Tuning an antibody against a BadM/Rrf2 family regulator

The target is a BadM/Rrf2 family transcriptional regulator from Pseudomonadota: MQLSRFTDYTLRVLFYVATNDKRLVTLSEIAKCYDISVEHLRKVVHALSKAGHLATFRGKNGGIKLAKHPSEINIGEVIAEAEGRQPLINCGQQMCRLTGFCTLQSVLGEAQTAFMRVLDQYTLADMLESTDMRESLINDQAL

The starting antibody Fv, numbered sequentially along its heavy (HC) and light (LC) chains: VH: QVQLVQSGAEVKKPGASVKVSCKAFGYNFIWYPIHWVRQAPGQGLEWVGWINPGNGKTNYAQKFQGRVTMTRDTSISTAYMELSRLRSDDTAVYYCARRGTISSAHAIWGQGTMVTVSS VL: DIQMTQSPSSVSASVGDRVTIACRASESDSVYLNWYQQRPGKAPQLLIYAASELASGVPSRFSGSGSGTDFTLTINSLQPEDFATYYCQQSNDKRRTFGGGTKLEIK

A model of the two together, with the target as the first chain:
Amino acid sequence: MQLSRFTDYTLRVLFYVATNDKRLVTLSEIAKCYDISVEHLRKVVHALSKAGHLATFRGKNGGIKLAKHPSEINIGEVIAEAEGRQPLINCGQQMCRLTGFCTLQSVLGEAQTAFMRVLDQYTLADMLESTDMRESLINDQAL
Amino acid sequence: QVQLVQSGAEVKKPGASVKVSCKAFGYNFIWYPIHWVRQAPGQGLEWVGWINPGNGKTNYAQKFQGRVTMTRDTSISTAYMELSRLRSDDTAVYYCARRGTISSAHAIWGQGTMVTVSS
Amino acid sequence: DIQMTQSPSSVSASVGDRVTIACRASESDSVYLNWYQQRPGKAPQLLIYAASELASGVPSRFSGSGSGTDFTLTINSLQPEDFATYYCQQSNDKRRTFGGGTKLEIK
């Protein structure tokens, strides 16, 4: 089981922006850091801005910063927003009439809830407590 | 639909403790820190601290370090603030508050709990 | 902690007036400044967040401006329901701080 590419990029953007918190950061520098296309990151930044996690500023000296303190950004919330809260089993593929429908779907729903319950215990600030991760994301080549 | 409902008024003597509750309705309690703000009669707003319901981590205003304890019970979506060694200048209305969905500002407030400390 | 200095402490005005309230932060950071209105006997209500963004349901006669350390709340064409106390608050830090408040009284 893997998080989507969109969710992976969402988390990477948040970590980068939060680590470089003394200035506005650009899409280009994030793209360079992670070797990810600017077009993919633009969609991620747009979604994070609509969710109120990022603030964006236009103009020649524009860029991106956090809209909330990292201790107010819940990881469970971010992942739920990025993954779209779909059940682990999607019966929309075929009509699942009778066999195991209630039991299997119920058990996997419990598993999904337990997965999210772990993530709900962490904020972005909790993730940034790792000194090694922060040092790998600090970009001294400011615009 | 989203609301915070607080426990009723309390009257305490100096040196006692008080525990105020704040029950959350209509949203995912775990995702939103609960802030506590007090207001003495005729005075301004004073931030006391916050608790993250997901992991129980807290941050208190320096003035209240050592006297305030914030806890929560996630099974009933309720936050608590306990203030010990009460003094007469702790007489105030105590509010709980939550951020908005897109900002860190206190968009949702409880109705307030009057705590009176008198000998 | 970041200290918030609010001025004036009170102002008298008439319905229809334009009123301006100032707030200054002790540190020059990227400050996400919030404004609250509190009517007598009521809990505070959010007016403005992020220095200039109106909260949901807030009339357009309210506006916020400023950056760095200096911020302003402006009420254009004062209405009877606007007589209340106004507080600024910084939310850039782990710890929050409020300004001392400005009481807006009817002249």

All structures and binding effects here are model predictions, so experiments might tell a different story.

The first mutant changes LC Asn92, which only grazes the target's His69, to Tyr. The modelled interaction gets stronger, and this becomes the best design so far. Tyrosine merely brushes target Lys22 and His69, but elsewhere LC Asp29 gains a salt bridge to target Lys65, LC Val31 meets target Ala67, and HC Pro33 meets target Glu72. The benefit may therefore be indirect, through better seating of the loops.

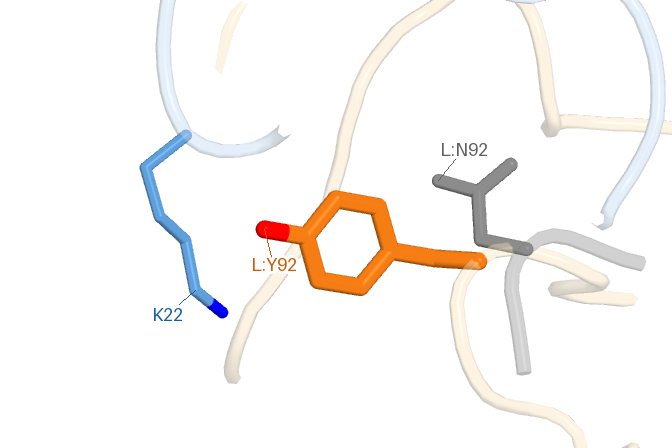
LC Asn92 to Tyr beside target Lys22, with the old side chain gray, the new one orange and the target blue. Here and below, any dashes link polar atoms that lie close in one sampled model; the text counts only contacts that most of the models share.

Next, HC Tyr32 to Trp is paired with HC Gly54 to Asp. The tyrosine lightly touches target Glu77, and the glycine skims target Asp120 and Gln121. Against the best design so far, the modelled interaction is much weaker, so both are dropped. No reliable pose emerges, though a bulkier ring or an acid near target Asp120 could be responsible.

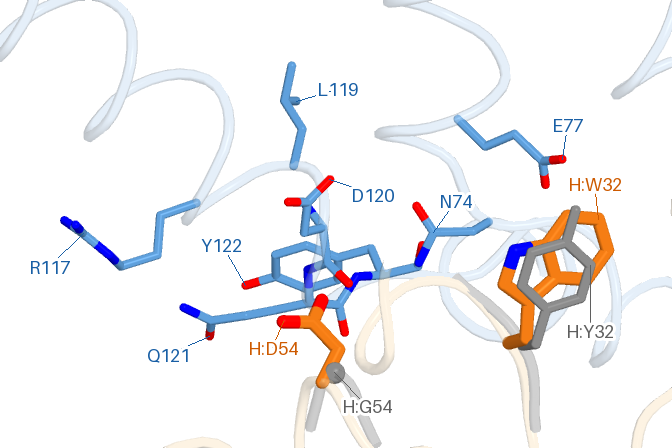
HC Tyr32 to Trp and Gly54 to Asp, overlaid on the earlier pose near target Glu77, Asp120 and Gln121.

HC Ser104 hydrogen-bonds to the backbone of target His69, while LC Val31 rests against target Phe57, Lys65 and Ala67. Changing Ser104 to Tyr and Val31 to Asp weakens the modelled interaction sharply, and neither stays. The antibody cannot be placed with confidence. Crowding a small polar site and putting charge into a nonpolar contact are both plausible costs.

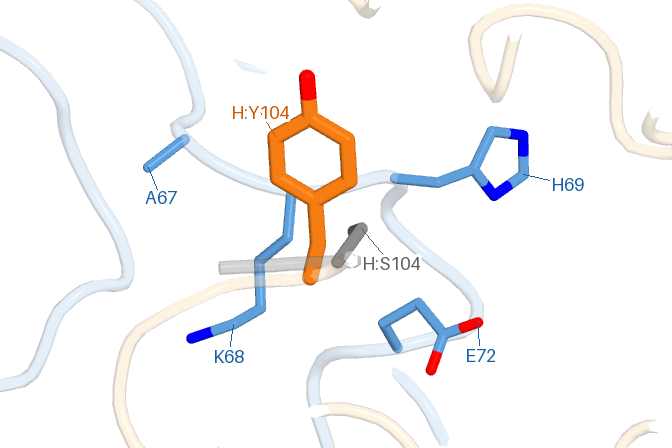
HC Ser104 to Tyr near target Ala67, Lys68, His69 and Glu72.

Another mutant combines HC Asn52 to Arg with LC Asp93 to Glu. The asparagine has faint contact with target Thr123 and Asp126, the aspartate with target His69. A far weaker modelled interaction rules the pair out. There is no dependable pose, and such slight original contacts do not explain the loss.

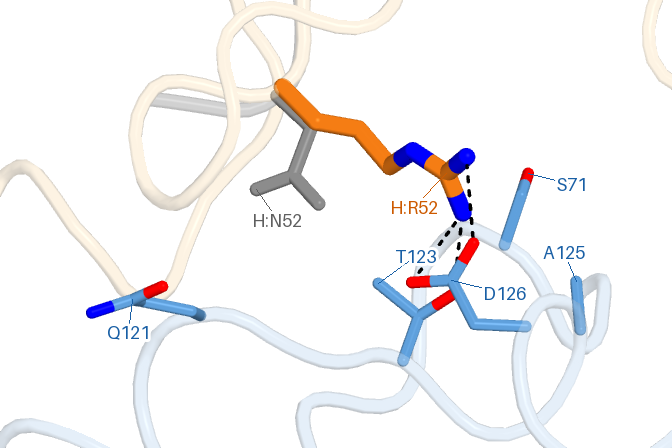
HC Asn52 to Arg near target Ser71, Thr123 and Asp126.

LC Lys94, which lies against target His69, is changed to Leu. The modelled interaction holds about steady, and lysine stays. Leucine makes the same contact, suggesting that it needs no positive charge, although HC Pro33 slips off target Glu72.

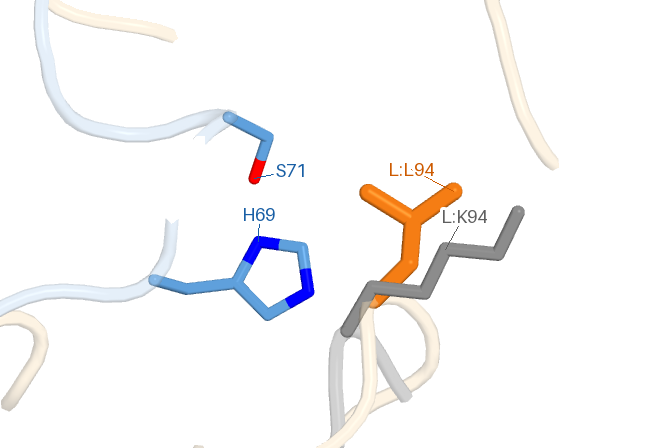
LC Lys94 to Leu beside target His69 and Ser71.

HC Ile30 to Leu comes with HC Asn52 to Gly. The isoleucine leans on target Asp120, while the asparagine just reaches target Thr123 and Asp126. Together they strengthen the modelled interaction and are carried forward. Leu30 keeps the Asp120 contact and adds a hydrogen bond from its backbone to target Asn74, while Gly52 has no lasting partner. HC Asn28 and Trp31 also gain contacts with Asp120. A closer fit of this loop may outweigh losses elsewhere, including the salt bridge from HC Arg99 to target Glu72, but neither mutation can be credited alone.

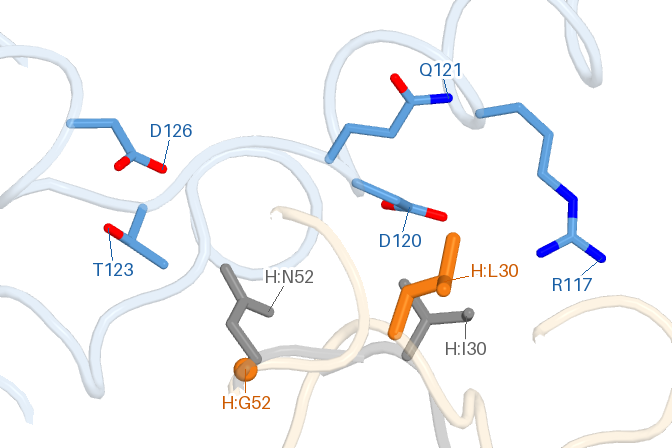
HC Ile30 to Leu and Asn52 to Gly near target Asp120, Thr123 and Asp126.

The next pair is HC Trp31 to His and HC Ile102 to Asp. The tryptophan spreads across target Asn74, Gly76, Glu77, Ala80 and Asp120, hydrogen-bonding to the last, and the isoleucine touches target Ala51. The modelled interaction becomes much weaker, and both are discarded. Histidine keeps the hydrogen bond but covers only Asn74 and Glu77, while aspartate hardly reaches the target. Lost packing at either site probably outweighs the hydrogen bonds gained elsewhere.

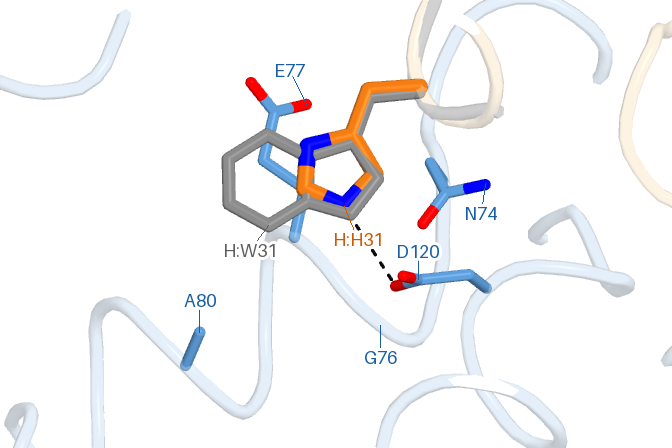
HC Trp31 to His among target Asn74, Gly76, Glu77, Ala80 and Asp120.

HC Asn28 and Asn55 hydrogen-bond to target Asp120 and Asp126, respectively. With Asn28 to Thr and Asn55 to Asp, the modelled interaction gets weaker, so both asparagines remain. Threonine loses the bond to Asp120. Aspartate gains a backbone hydrogen bond with target Gln121 but puts negative charge beside Asp126, where a neutral hydrogen-bond donor likely fits better.

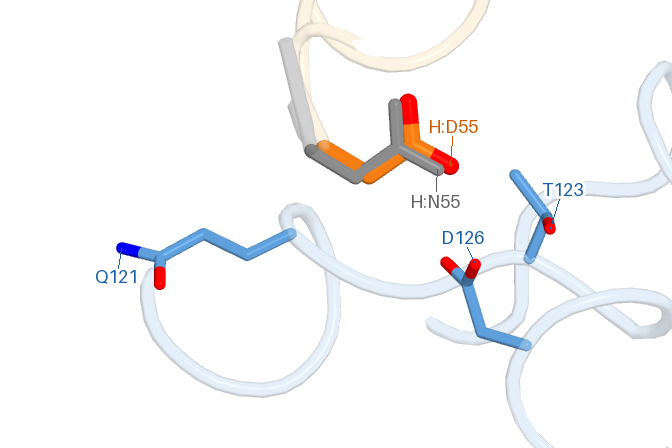
HC Asn55 to Asp near target Gln121, Thr123 and Asp126.

HC Trp31 to Asn, on its own, replaces the ring that reaches from target Ala80 to Asp120. This greatly weakens the modelled interaction and is not kept. Asparagine rests only against target Asn74, which suggests that the patch rewards a broad side chain.

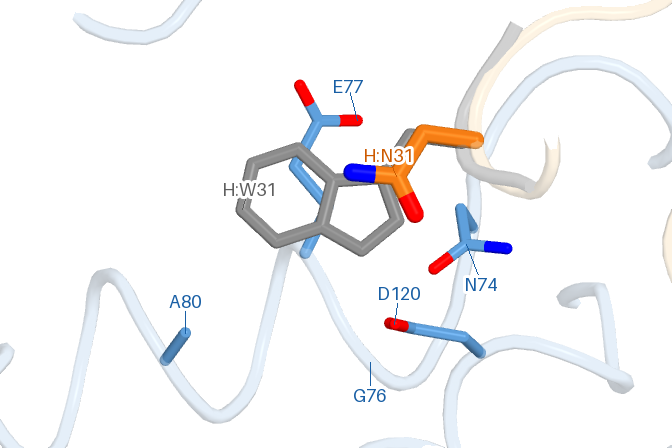
HC Trp31 to Asn near target Asn74, Glu77, Ala80 and Asp120.

HC Trp31 to Ser, facing the same patch, is then combined with LC Lys94 to Ser, beside target His69. Again the modelled interaction is far weaker, and the mutant is set aside without a trustworthy pose. Given the asparagine result, the missing ring is the likelier cause.

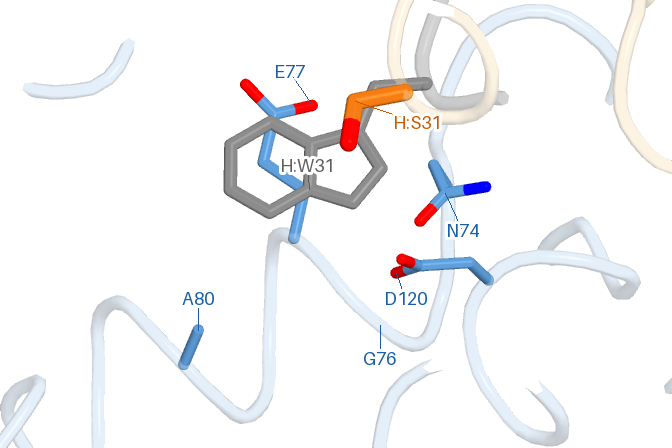
HC Trp31 to Ser near target Asn74, Glu77, Ala80 and Asp120.

HC Thr101 sits at the edge of contact with target Ala51, Lys68 and Glu77. Thr101 to Ser leaves the modelled interaction essentially unchanged, so threonine stays. Serine still brushes Ala51 and Glu77, and the missing methyl group seems to matter little.

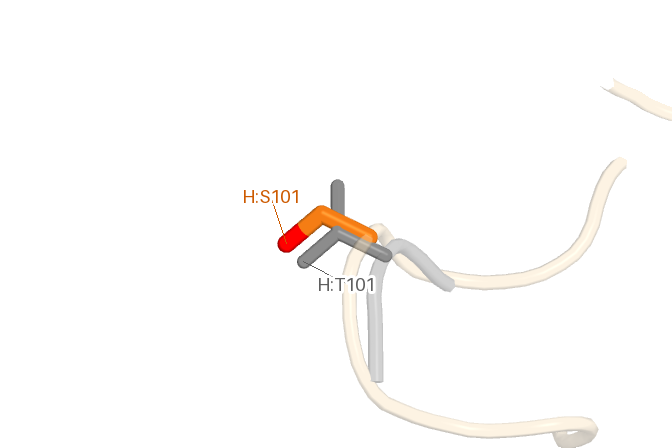
HC Thr101 to Ser, with no target residue close enough to draw.

LC Tyr32 to Phe is paired with LC Lys94 to Ser. The tyrosine lies against target Lys65 and Ala67 and hydrogen-bonds to the backbone of target Leu66, while the lysine contacts target His69. The result is a stronger modelled interaction, and both join the best design so far. Phenylalanine gives up the hydrogen bond and settles against target Ala67 and Lys68, while serine keeps the His69 contact. The ring may sit better without its hydroxyl, though the two effects cannot be separated.

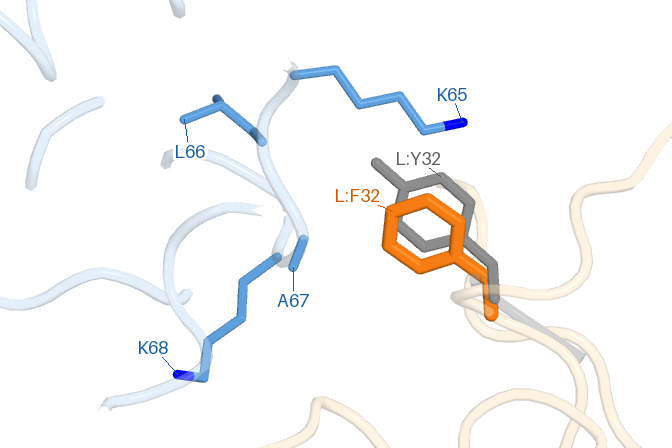
LC Tyr32 to Phe alongside target Lys65, Leu66, Ala67 and Lys68.

LC Val31 now touches target Lys65 and Ala67, and LC Ser94 touches target His69. Val31 to Lys with Ser94 to Tyr makes the modelled interaction much weaker, and neither is adopted. Tyrosine retains the His69 contact, but lysine lies against target Phe57 instead, and LC Phe32 loses target Lys68. As with the earlier aspartate, charge may be a poor substitute for valine's compact, nonpolar surface.

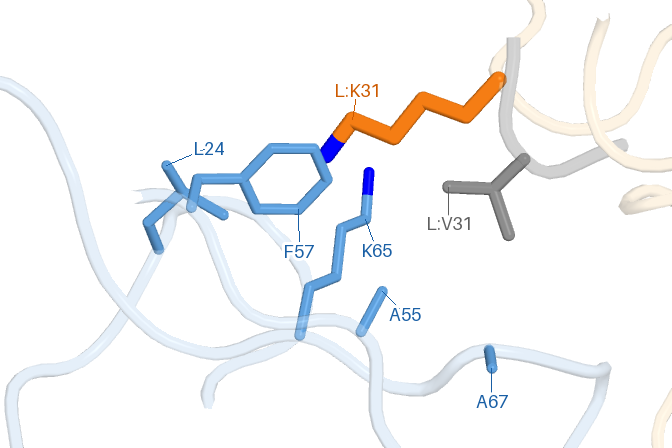
LC Val31 to Lys near target Phe57, Lys65 and Ala67.

HC Gly54 to Lys accompanies LC Arg96 to Glu. The glycine skims target Asp120 and Gln121, and the arginine forms a salt bridge with target Glu72. The modelled interaction weakens severely, so both are rejected. No convincing pose remains. Turning a salt bridge into repulsion is a likely cause, though HC position 54 may also lack room for a side chain.

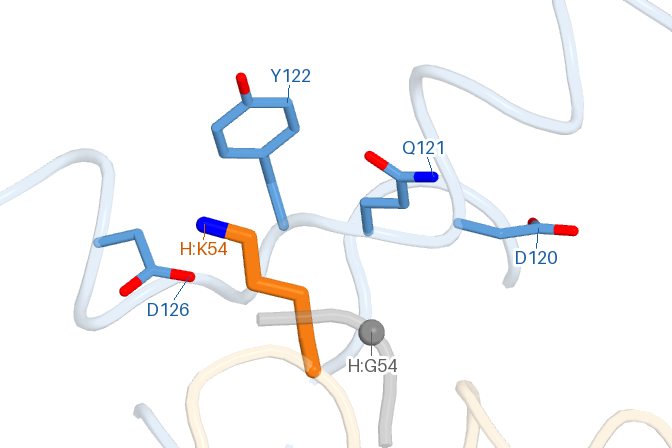
HC Gly54 to Lys near target Asp120, Gln121, Tyr122 and Asp126.

HC Leu30 to Ile is combined with HC Trp31 to Arg. Both old residues contact target Asn74 and Asp120, and the tryptophan also covers target Gly76, Glu77, Ala80 and Arg85. The modelled interaction comes out weaker, and the pair is dropped. Isoleucine loses the backbone bond to Asn74. Arginine forms a salt bridge with Asp120 but covers less of the patch and approaches the positive Arg85, so it probably replaces the ring only in part.

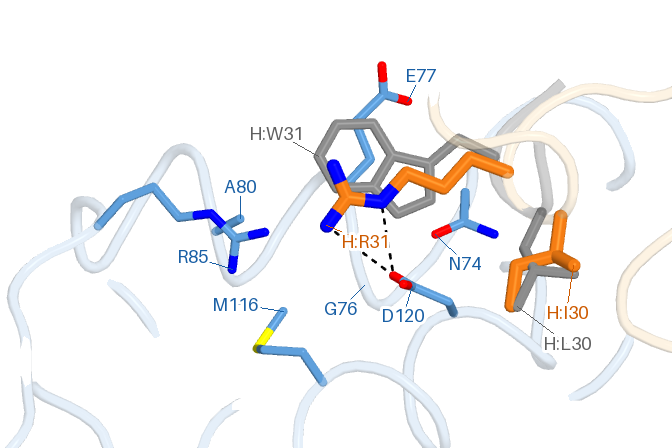
HC Trp31 to Arg and Leu30 to Ile near target Asn74, Glu77, Arg85 and Asp120.

The best design overall carries HC Ile30 to Leu and Asn52 to Gly, plus LC Tyr32 to Phe, Asn92 to Tyr and Lys94 to Ser. Its modelled interaction is far stronger than the starting design's, and its interface is predicted with confidence.

Its sequence is: VH: QVQLVQSGAEVKKPGASVKVSCKAFGYNFLWYPIHWVRQAPGQGLEWVGWIGPGNGKTNYAQKFQGRVTMTRDTSISTAYMELSRLRSDDTAVYYCARRGTISSAHAIWGQGTMVTVSS VL: DIQMTQSPSSVSASVGDRVTIACRASESDSVFLNWYQQRPGKAPQLLIYAASELASGVPSRFSGSGSGTDFTLTINSLQPEDFATYYCQQSYDSRRTFGGGTKLEIK

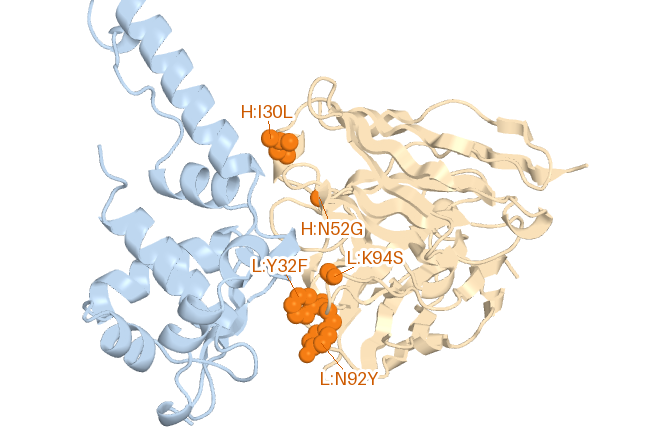
The final complex, with the target pale blue, the antibody pale orange and the changed side chains as orange spheres.

For this target, the predictions favor a broad aromatic hydrogen-bond donor at HC 31, where tryptophan spans the patch around target Asn74, Glu77 and Asp120, supported by HC Leu30 and Asn28. They favor meeting the target's acids with donors or positive charges: HC Asn55 at Asp126, HC Lys57 at Asp126 and Glu129, HC Arg99 at Glu77, and LC Arg96 at Glu72. Nonpolar side chains appear to suit LC 31 and 32, around target Ala67, and HC 102, against target Ala51.

The clearest thing to avoid is shrinking HC Trp31. Paired mutations also argue, less directly, against acids facing the target's acids, charges at the nonpolar contacts, and larger residues at HC 52, 54 and 104.